Tuning a nanobody interface against YneP

The target is YneP, a putative acyl-CoA thioesterase from Bacillales, and the binder is a nanobody. The site spans several strands, the loops beside them and a little of one helix. All structures and binding effects here come from computation rather than measurement.

Target sequence: MLTTESKLRVRYSETDQMSIVHHSEYVKWFEVGRTDYIRELDQTYADIEKAGFYLPVINVNVSYKSPAKYDEFIIIKSSIAEYNGVRIKFFYQAVRESDGEVLAEGSSEHCWTTTAMRPVKLSKAWPELHHILLKNMEE

Starting nanobody: QVQLQESGGGLVQPGGSLRLSCAASGSISDDNSRGWYRQAPGKQREPVAISVDEDIYLYAEPVKGRFTISRDNAQNKVYLQMNSLKPEDTAVYYCWLADFDTDTESWGQGTQVTVSS

Predicted complex (target, then binder):
Amino acid sequence: MLTTESKLRVRYSETDQMSIVHHSEYVKWFEVGRTDYIRELDQTYADIEKAGFYLPVINVNVSYKSPAKYDEFIIIKSSIAEYNGVRIKFFYQAVRESDGEVLAEGSSEHCWTTTAMRPVKLSKAWPELHHILLKNMEE
Amino acid sequence: QVQLQESGGGLVQPGGSLRLSCAASGSISDDNSRGWYRQAPGKQREPVAISVDEDIYLYAEPVKGRFTISRDNAQNKVYLQMNSLKPEDTAVYYCWLADFDTDTESWGQGTQVTVSS
Repeated sequence: MLTTESKLRVRYSETDQMSIVHHSEYVKWFEVGRTDYIRELDQTYADIEKAGFYLPVINVNVSYKSPAKYDEFIIIKSSIAEYNGVRIKFFYQAVRESDGEVLAEGSSEHCWTTTAMRPVKLSKAWPELHHILLKNMEE
Repeated sequence: QVQLQESGGGLVQPGGSLRLSCAASGSISDDNSRGWYRQAPGKQREPVAISVDEDIYLYAEPVKGRFTISRDNAQNKVYLQMNSLKPEDTAVYYCWLADFDTDTESWGQGTQVTVSS
């Protein structure tokens, strides 16, 4: 199973007056993790669009466990949790680099569509990417 | 051969509601998507609401929070509940189905929705 790591430094603009990261920033961090995961598959969102596809977000779920603070380094661990050819679910963990503490966990669910919002089954529409996704879920 | 028949269109005042229904006849595999598209005069047909499967739904931005798609698999129907209708929603609404096992796509004949005072 492929798990990617994305290293982020908490920026001042992401924190409140008490130097605590605002809860909404985790969704943006998970997006960074997902983007890096897709790059590990030799793709970008731009490449996907050029191929005629979108990957719209259906939902995002975040569980907050411990606060992150300004100037800390955060590792976003990203992996595919579920994939059935039409829809894909990612799993994320935000971990403080210095001590390994899990700060948040989450998931996002997406479906594969054409640029006209038509659902597609990747096994027919883009067989090579379909097999790459399945391979990276094994184990 | 799948045939789709829309019903429930009509004339409604702004702020009103309509419920569109689409009955499907013929053999449909379990692996299918269904939905609604619309076409206003002089414009291209655009997606409105898609039931990817029984669990996942997609909505076009202009209709989010106002329109709801649902399925009735026992009656082989799909519905579009349209609330808080605006003049901009005036269009012919088409029922749509994709069968992923047979790699086929079906369209209804369309039903007119007109939002006008």

Numbering runs sequentially along each chain, with no antibody scheme. In the starting model, CDR2 lies against the target's Ile58, Arg87, Cys111, Met117 and Pro119. CDR3 follows the target loop from Arg118 to Lys121 and reaches Lys124, while CDR1 meets Pro119 and Lys121 in that same loop. Each round mutates the incumbent, meaning the best design so far.

Round 1 tries I50T, D53A, Y57D and Y59A in CDR2, which produce far looser predicted binding than the start. In the incumbent, Ile50 rests on target Pro119, Asp53 forms a salt bridge with target Arg87, and the two tyrosines only graze the surface. The variant cannot be placed reliably. Losing nonpolar packing along with a charge pair is a plausible cause, but no single mutation can be blamed.

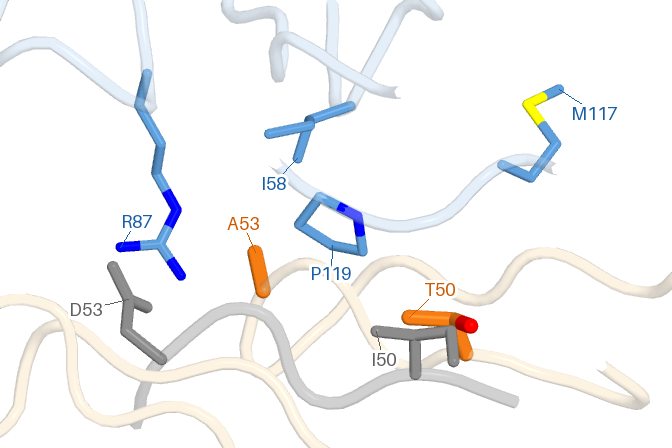
I50T and D53A near target Ile58, Arg87, Met117 and Pro119, with old side chains gray, new ones orange and target residues blue. Dashes in these pictures mark polar contacts in a single prediction; only those that persist from model to model count as bonds in the text.

Carrying V52T in round 2, the modelled complex appears less stable than the incumbent. Val52 of CDR2 sits against target Cys111 and Pro119. Threonine has nearly the same shape but swaps a methyl for a hydroxyl, which probably suits this nonpolar spot poorly, though there is no dependable pose to check.

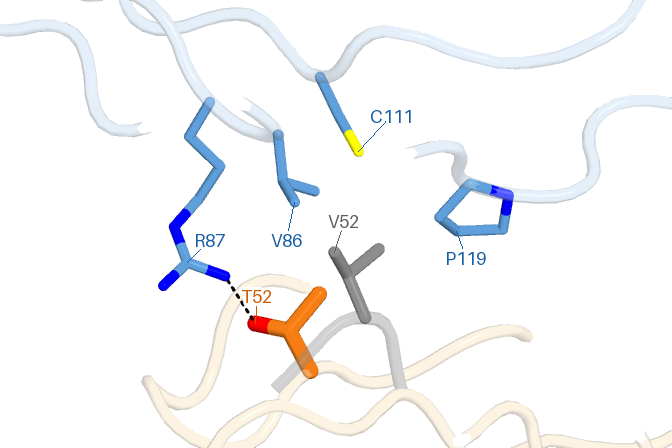
V52T beside target Val86, Arg87, Cys111 and Pro119.

With S33F, Y57W, L58I and A98Q applied in round 3, binding is predicted to be reduced. The binder's Ser33 originally touches target Pro119, and its Leu58 lies on target Ile58, Cys111 and Met117. Its Tyr57 and Ala98 make little or no contact. Added bulk or altered branching could spoil the fit, but the new placement is uncertain. The start remains the incumbent.

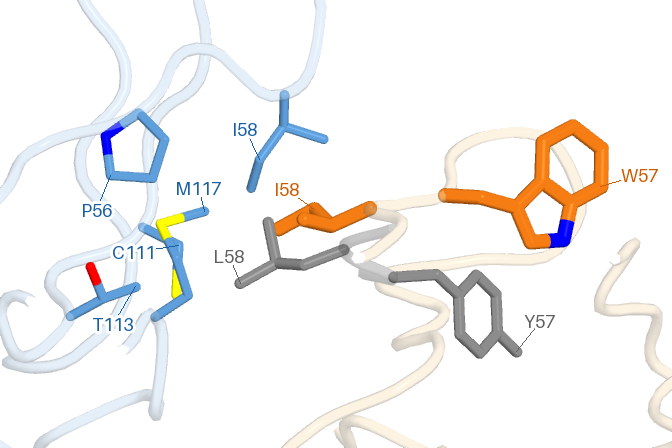
L58I and Y57W near target Pro56, Ile58, Cys111 and Met117.

Round 4 makes E105D in CDR3, which produces far tighter predicted binding. Both acids form a salt bridge with target Arg118, aspartate doing so with one methylene fewer. Elsewhere, binder Asp31 gains packing against target Lys121, and binder Asp101 gains a backbone hydrogen bond with target Lys124. The shorter, less flexible side chain may let the loop settle better, although the contacts only partly explain so large a gain. E105D is carried forward.

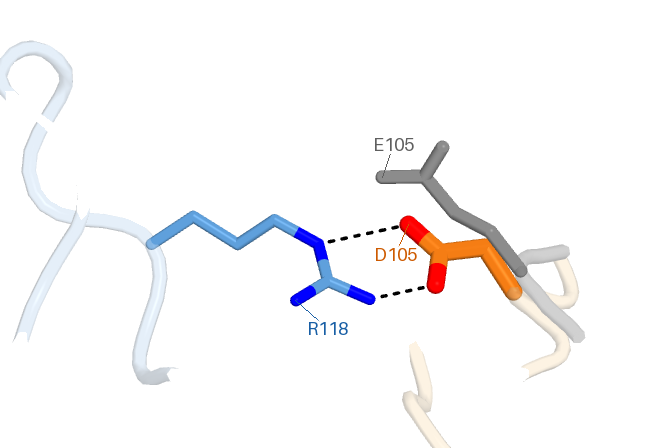
E105D with target Arg118.

Carrying D31E, I56F, A98L and F100L in round 5, the complex is computed to be about as stable as the incumbent. The new Phe56 extends to target His110 and Cys111, and Leu98 reaches target Arg118 and Pro119. Meanwhile, Glu31 loses the salt bridge to target Lys121, which binder Asp101 picks up, and Leu100 gives up contact with target Lys121 and Lys124. Gains and losses may cancel, and the set is not kept.

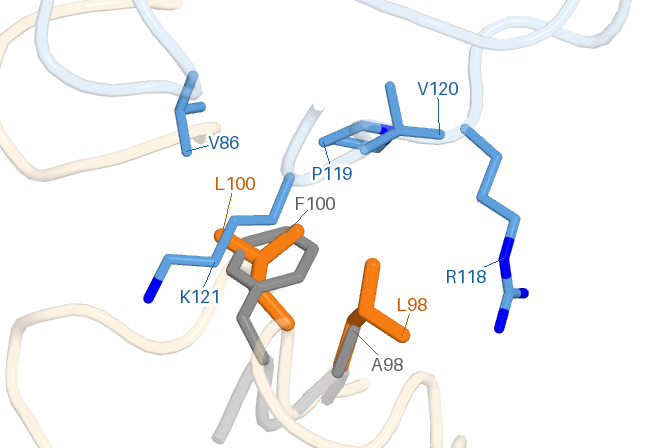
F100L and A98L near target Val86, Arg118, Pro119 and Lys121.

With L58K and T102S applied in round 6, predicted binding is sharply reduced. Binder Leu58 covers target Ile58, Cys111 and Met117, whereas binder Thr102 only brushes target Lys124. No reliable pose emerges. Burying a charge on a hydrophobic patch is costly, so the lysine is the likelier culprit, though it is not tested alone.

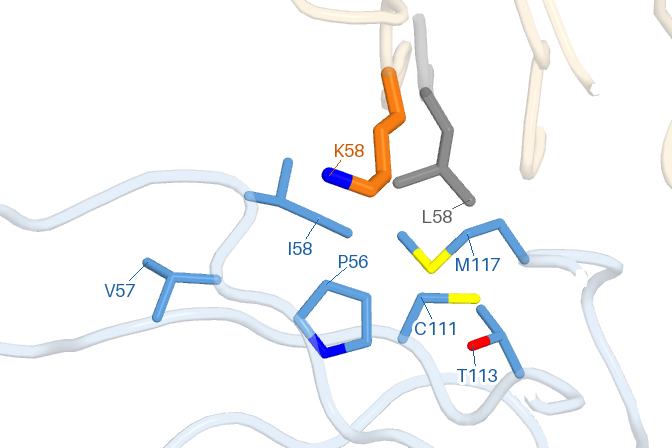
L58K among target Ile58, Cys111, Thr113 and Met117.

Round 7 combines D31T, D53G, D101N and D103N, producing far looser computed binding. In the incumbent, Asp31 and Asp53 pair with target Lys121 and Arg87 respectively, while Asp101 and Asp103 lie by target Lys124. The variant has no trustworthy placement. Stripping this much negative charge presumably weakens attraction to a basic site.

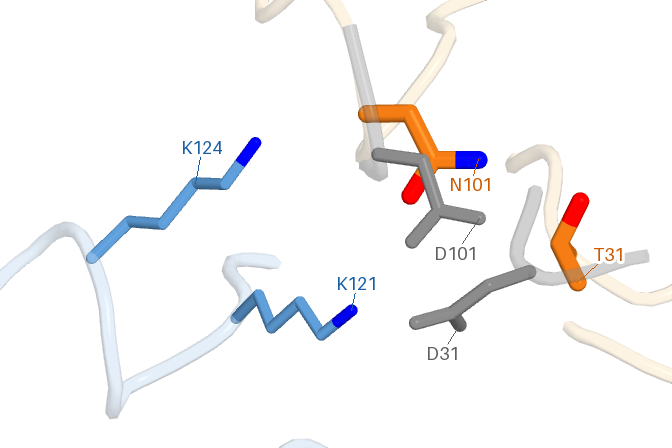
D101N and D31T near target Lys121 and Lys124.

Carrying I56L and L58M in round 8, the modelled complex appears more stable than the incumbent. Binder Leu56 keeps the same target partners, Ile58, Arg87 and Glu109. Binder Met58 retains leucine's contacts and adds target Thr113 and Pro119, suggesting that a long, flexible side chain fills this patch better. The pair is carried forward, even though binder Val52 leaves target Pro119 and binder Asp55 loses its salt bridge to target Arg87.

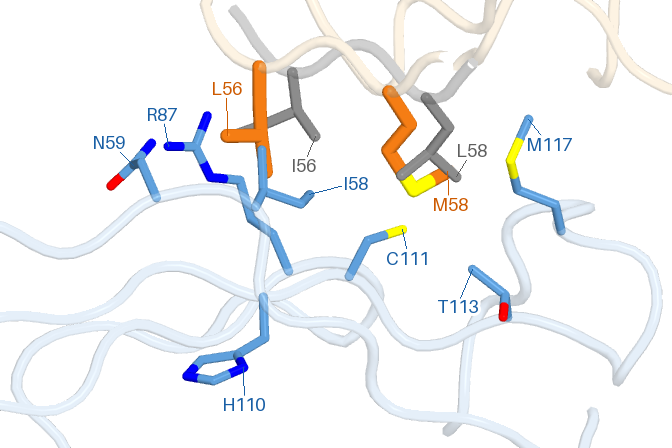
L58M and I56L near target Ile58, Arg87, Cys111, Thr113 and Met117.

With D55T applied in round 9, binding is expected to be roughly maintained. Asp55 in CDR2 now only skims target Arg87, and threonine forms a hydrogen bond to it. Trading a loosely engaged charge for a neutral polar contact seems to be an even exchange, so the incumbent stays.

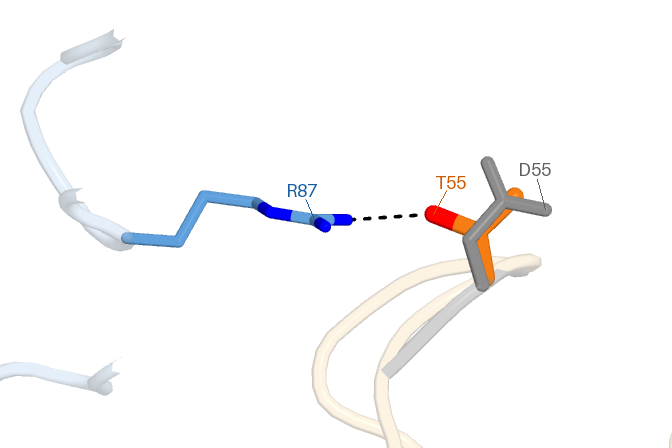
D55T with target Arg87.

Round 10 tries I50D, which produces looser predicted binding. Aspartate at this CDR2 position still touches target Pro119, and binder Tyr37 and Trp107 gain contacts around target Met117 and Arg118. Those additions apparently cannot repay the cost of pulling a carboxylate out of water and setting it against a proline ring. Extra contacts need not mean a better interface.

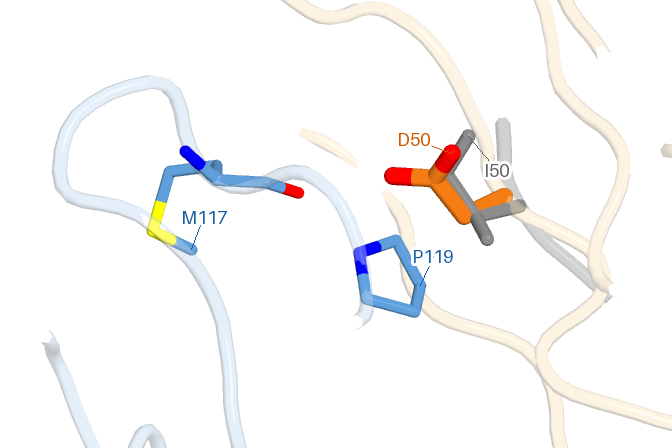
I50D beside target Met117 and Pro119.

Carrying D53N and D55L in round 11, the complex is predicted to be far less stable. Binder Asp53 both lies against target Arg87 and pairs with its charge, with binder Asp55 at the margin. The variant's position is unresolved. Since round 9 removes the charge at 55 harmlessly, suspicion falls on losing Asp53, although leucine at 55 could also hurt.

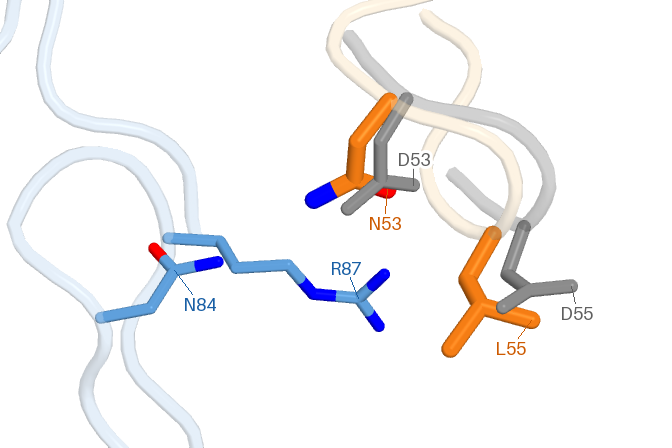
D53N and D55L laid onto the earlier design's pose, near target Asn84 and Arg87.

With V52I applied in round 12, modelled binding is essentially maintained. The larger side chain keeps target Cys111 and reaches target Ile58, but binder Met58 loses touch with target Cys111 and Pro119. The two binder residues may be competing for the same space. Valine stays.

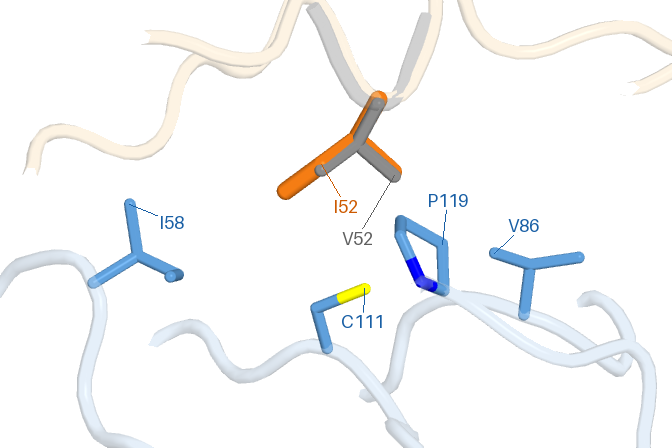
V52I among target Ile58, Val86, Cys111 and Pro119.

Round 13 makes S33P in CDR1, producing about equivalent predicted binding. Proline meets target Pro119 as serine does, while binder Asp31 loses its packing and salt bridge with target Lys121. That suggests this particular charge pair is dispensable. The incumbent is unchanged.

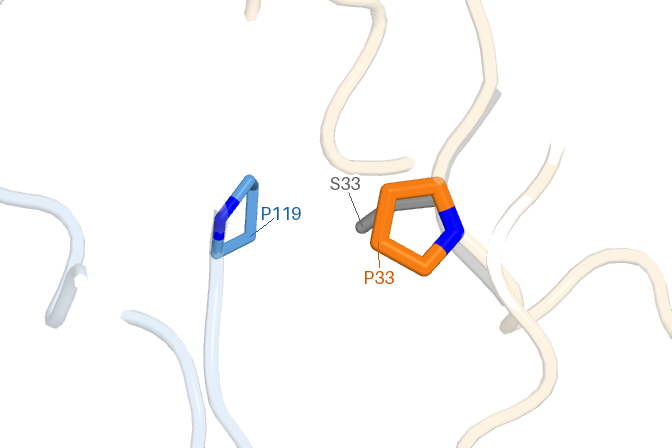
S33P with target Pro119.

Carrying L56I, Y57L, M58L and D105E in round 14, the modelled complex appears far less stable. Binder position 58 retreats from target Thr113 and Pro119, position 56 from target Glu109, and Phe100 from target Val86. Glu105 still pairs with target Arg118, and Leu57 makes no lasting contact. The set undoes the gains of rounds 4 and 8, which probably explains the drop and leaves the effect of Y57L unknown.

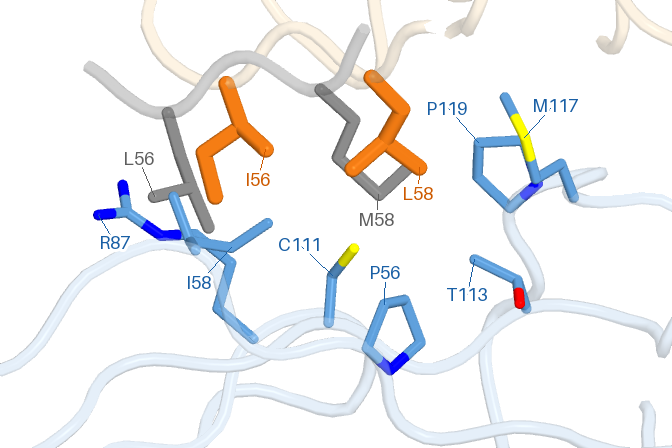
M58L and L56I near target Ile58, Arg87, Cys111, Thr113 and Pro119.

With S33V applied in round 15, predicted binding is about the same. Valine keeps the contact with target Pro119, and binder Asp55 regains its salt bridge to target Arg87 without evident benefit. Position 33 seems to accept various small side chains, and serine remains.

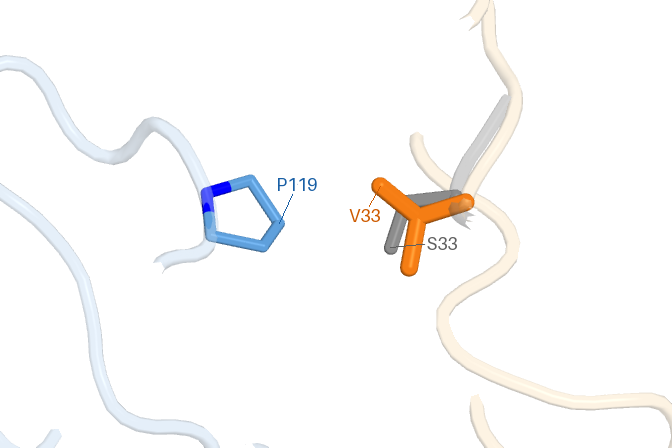
S33V with target Pro119.

Round 16 tries M58S, which produces far looser computed binding. Methionine spans target Ile58, Cys111, Thr113, Met117 and Pro119, whereas serine hardly reaches even Ile58. As a lone mutation, this is good evidence that the model depends on binder position 58 covering that largely hydrophobic patch.

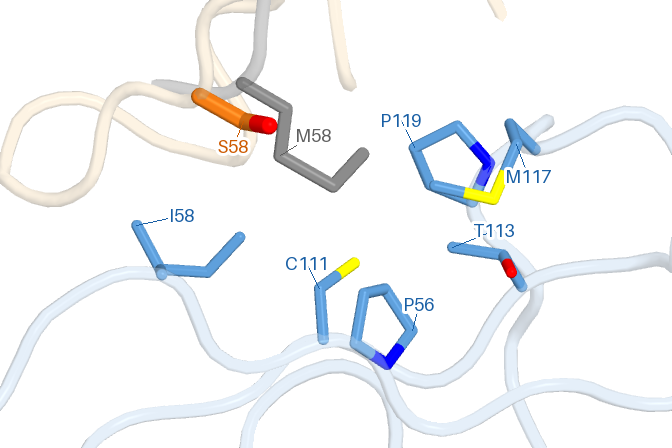
M58S among target Ile58, Cys111, Thr113, Met117 and Pro119.

Carrying F100A in round 17, the complex is predicted to be far less stable. Phe100 in CDR3 lies across target Val86, Pro119, Val120 and Lys121 and has a backbone hydrogen bond with target Lys124. Alanine merely grazes the two lysines, and binder Asp31 also disengages from target Lys121. A methyl group is evidently too small to replace the ring's nonpolar surface.

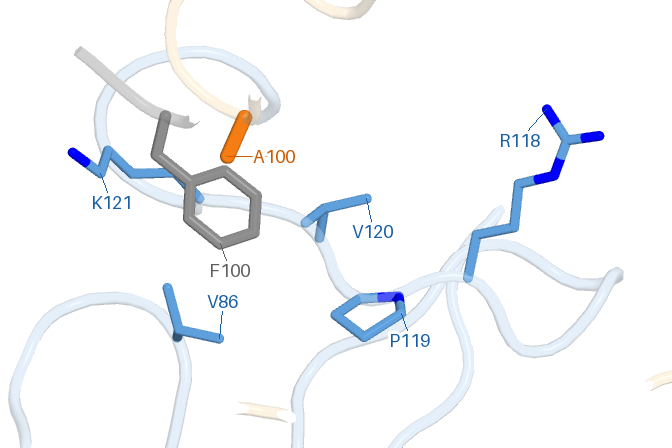
F100A near target Val86, Pro119, Val120 and Lys121.

With D55T, Y57F, A98L and T104S applied in round 18, binding is predicted to be enhanced. Leu98 settles against target Arg118 and Pro119, where alanine scarcely reaches, and Thr55 hydrogen bonds to target Arg87. Binder Phe57 stays marginal and Ser104 has no steady contact. Binder Asp103 gains a salt bridge with target Arg118 and Ile50 reaches target Met117, while the binder's Asp31, Ser33 and Trp96 lose some packing. Leu98 is a tempting explanation, but it is never tested alone and also appears in the neutral round 5. All four mutations are kept.

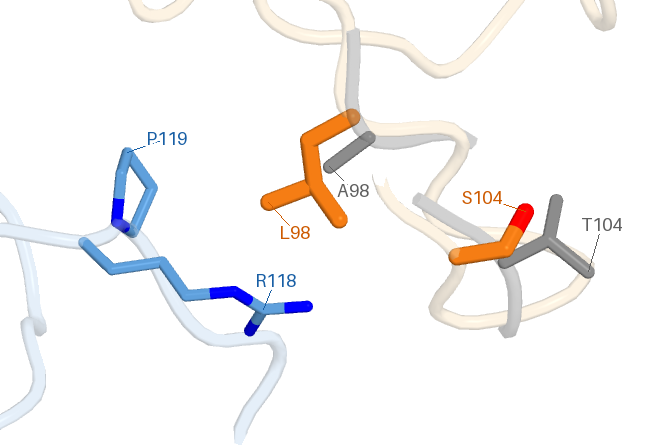
A98L and T104S with target Arg118 and Pro119.

The best design overall carries D55T, I56L, Y57F, L58M, A98L, T104S and E105D. It is predicted to bind far better than the start, and its interface is modelled with confidence.

Final nanobody: QVQLQESGGGLVQPGGSLRLSCAASGSISDDNSRGWYRQAPGKQREPVAISVDETLFMYAEPVKGRFTISRDNAQNKVYLQMNSLKPEDTAVYYCWLLDFDTDSDSWGQGTQVTVSS

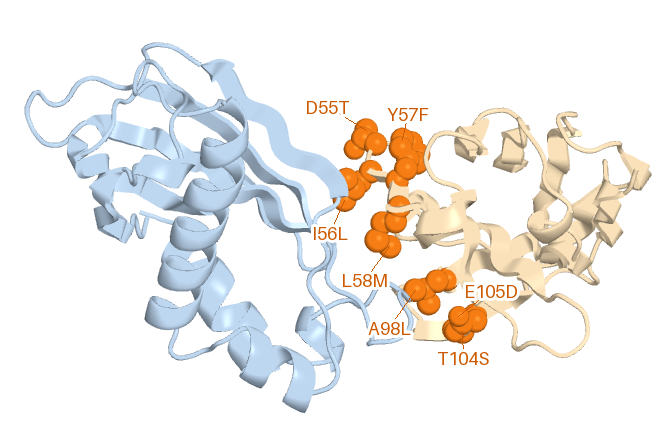
The whole final complex, with the target pale blue, the binder pale orange and side chains that differ from the start as orange spheres.

Against this site, the predictions favor two substantial hydrophobic anchors on the binder. One is position 58, where methionine covers the target patch around Ile58, Cys111 and Met117. The other is position 100, where phenylalanine lies over target Val86 and Pro119 through Lys121. Around them, the favored design has nonpolar side chains at 50, 52, 56 and 98, with valine and isoleucine about equal at 52.

The predictions also favor acids facing the target's arginines: aspartate over glutamate at binder position 105 for Arg118, and probably aspartate at 53 for Arg87. There is more freedom at binder position 55, which takes aspartate or threonine, and at 33, which takes serine, proline or valine. Avoid cutting either anchor down to a small residue, putting polar or charged groups at 50, 52 or 58, and removing several acids at once from the surface that faces this basic site.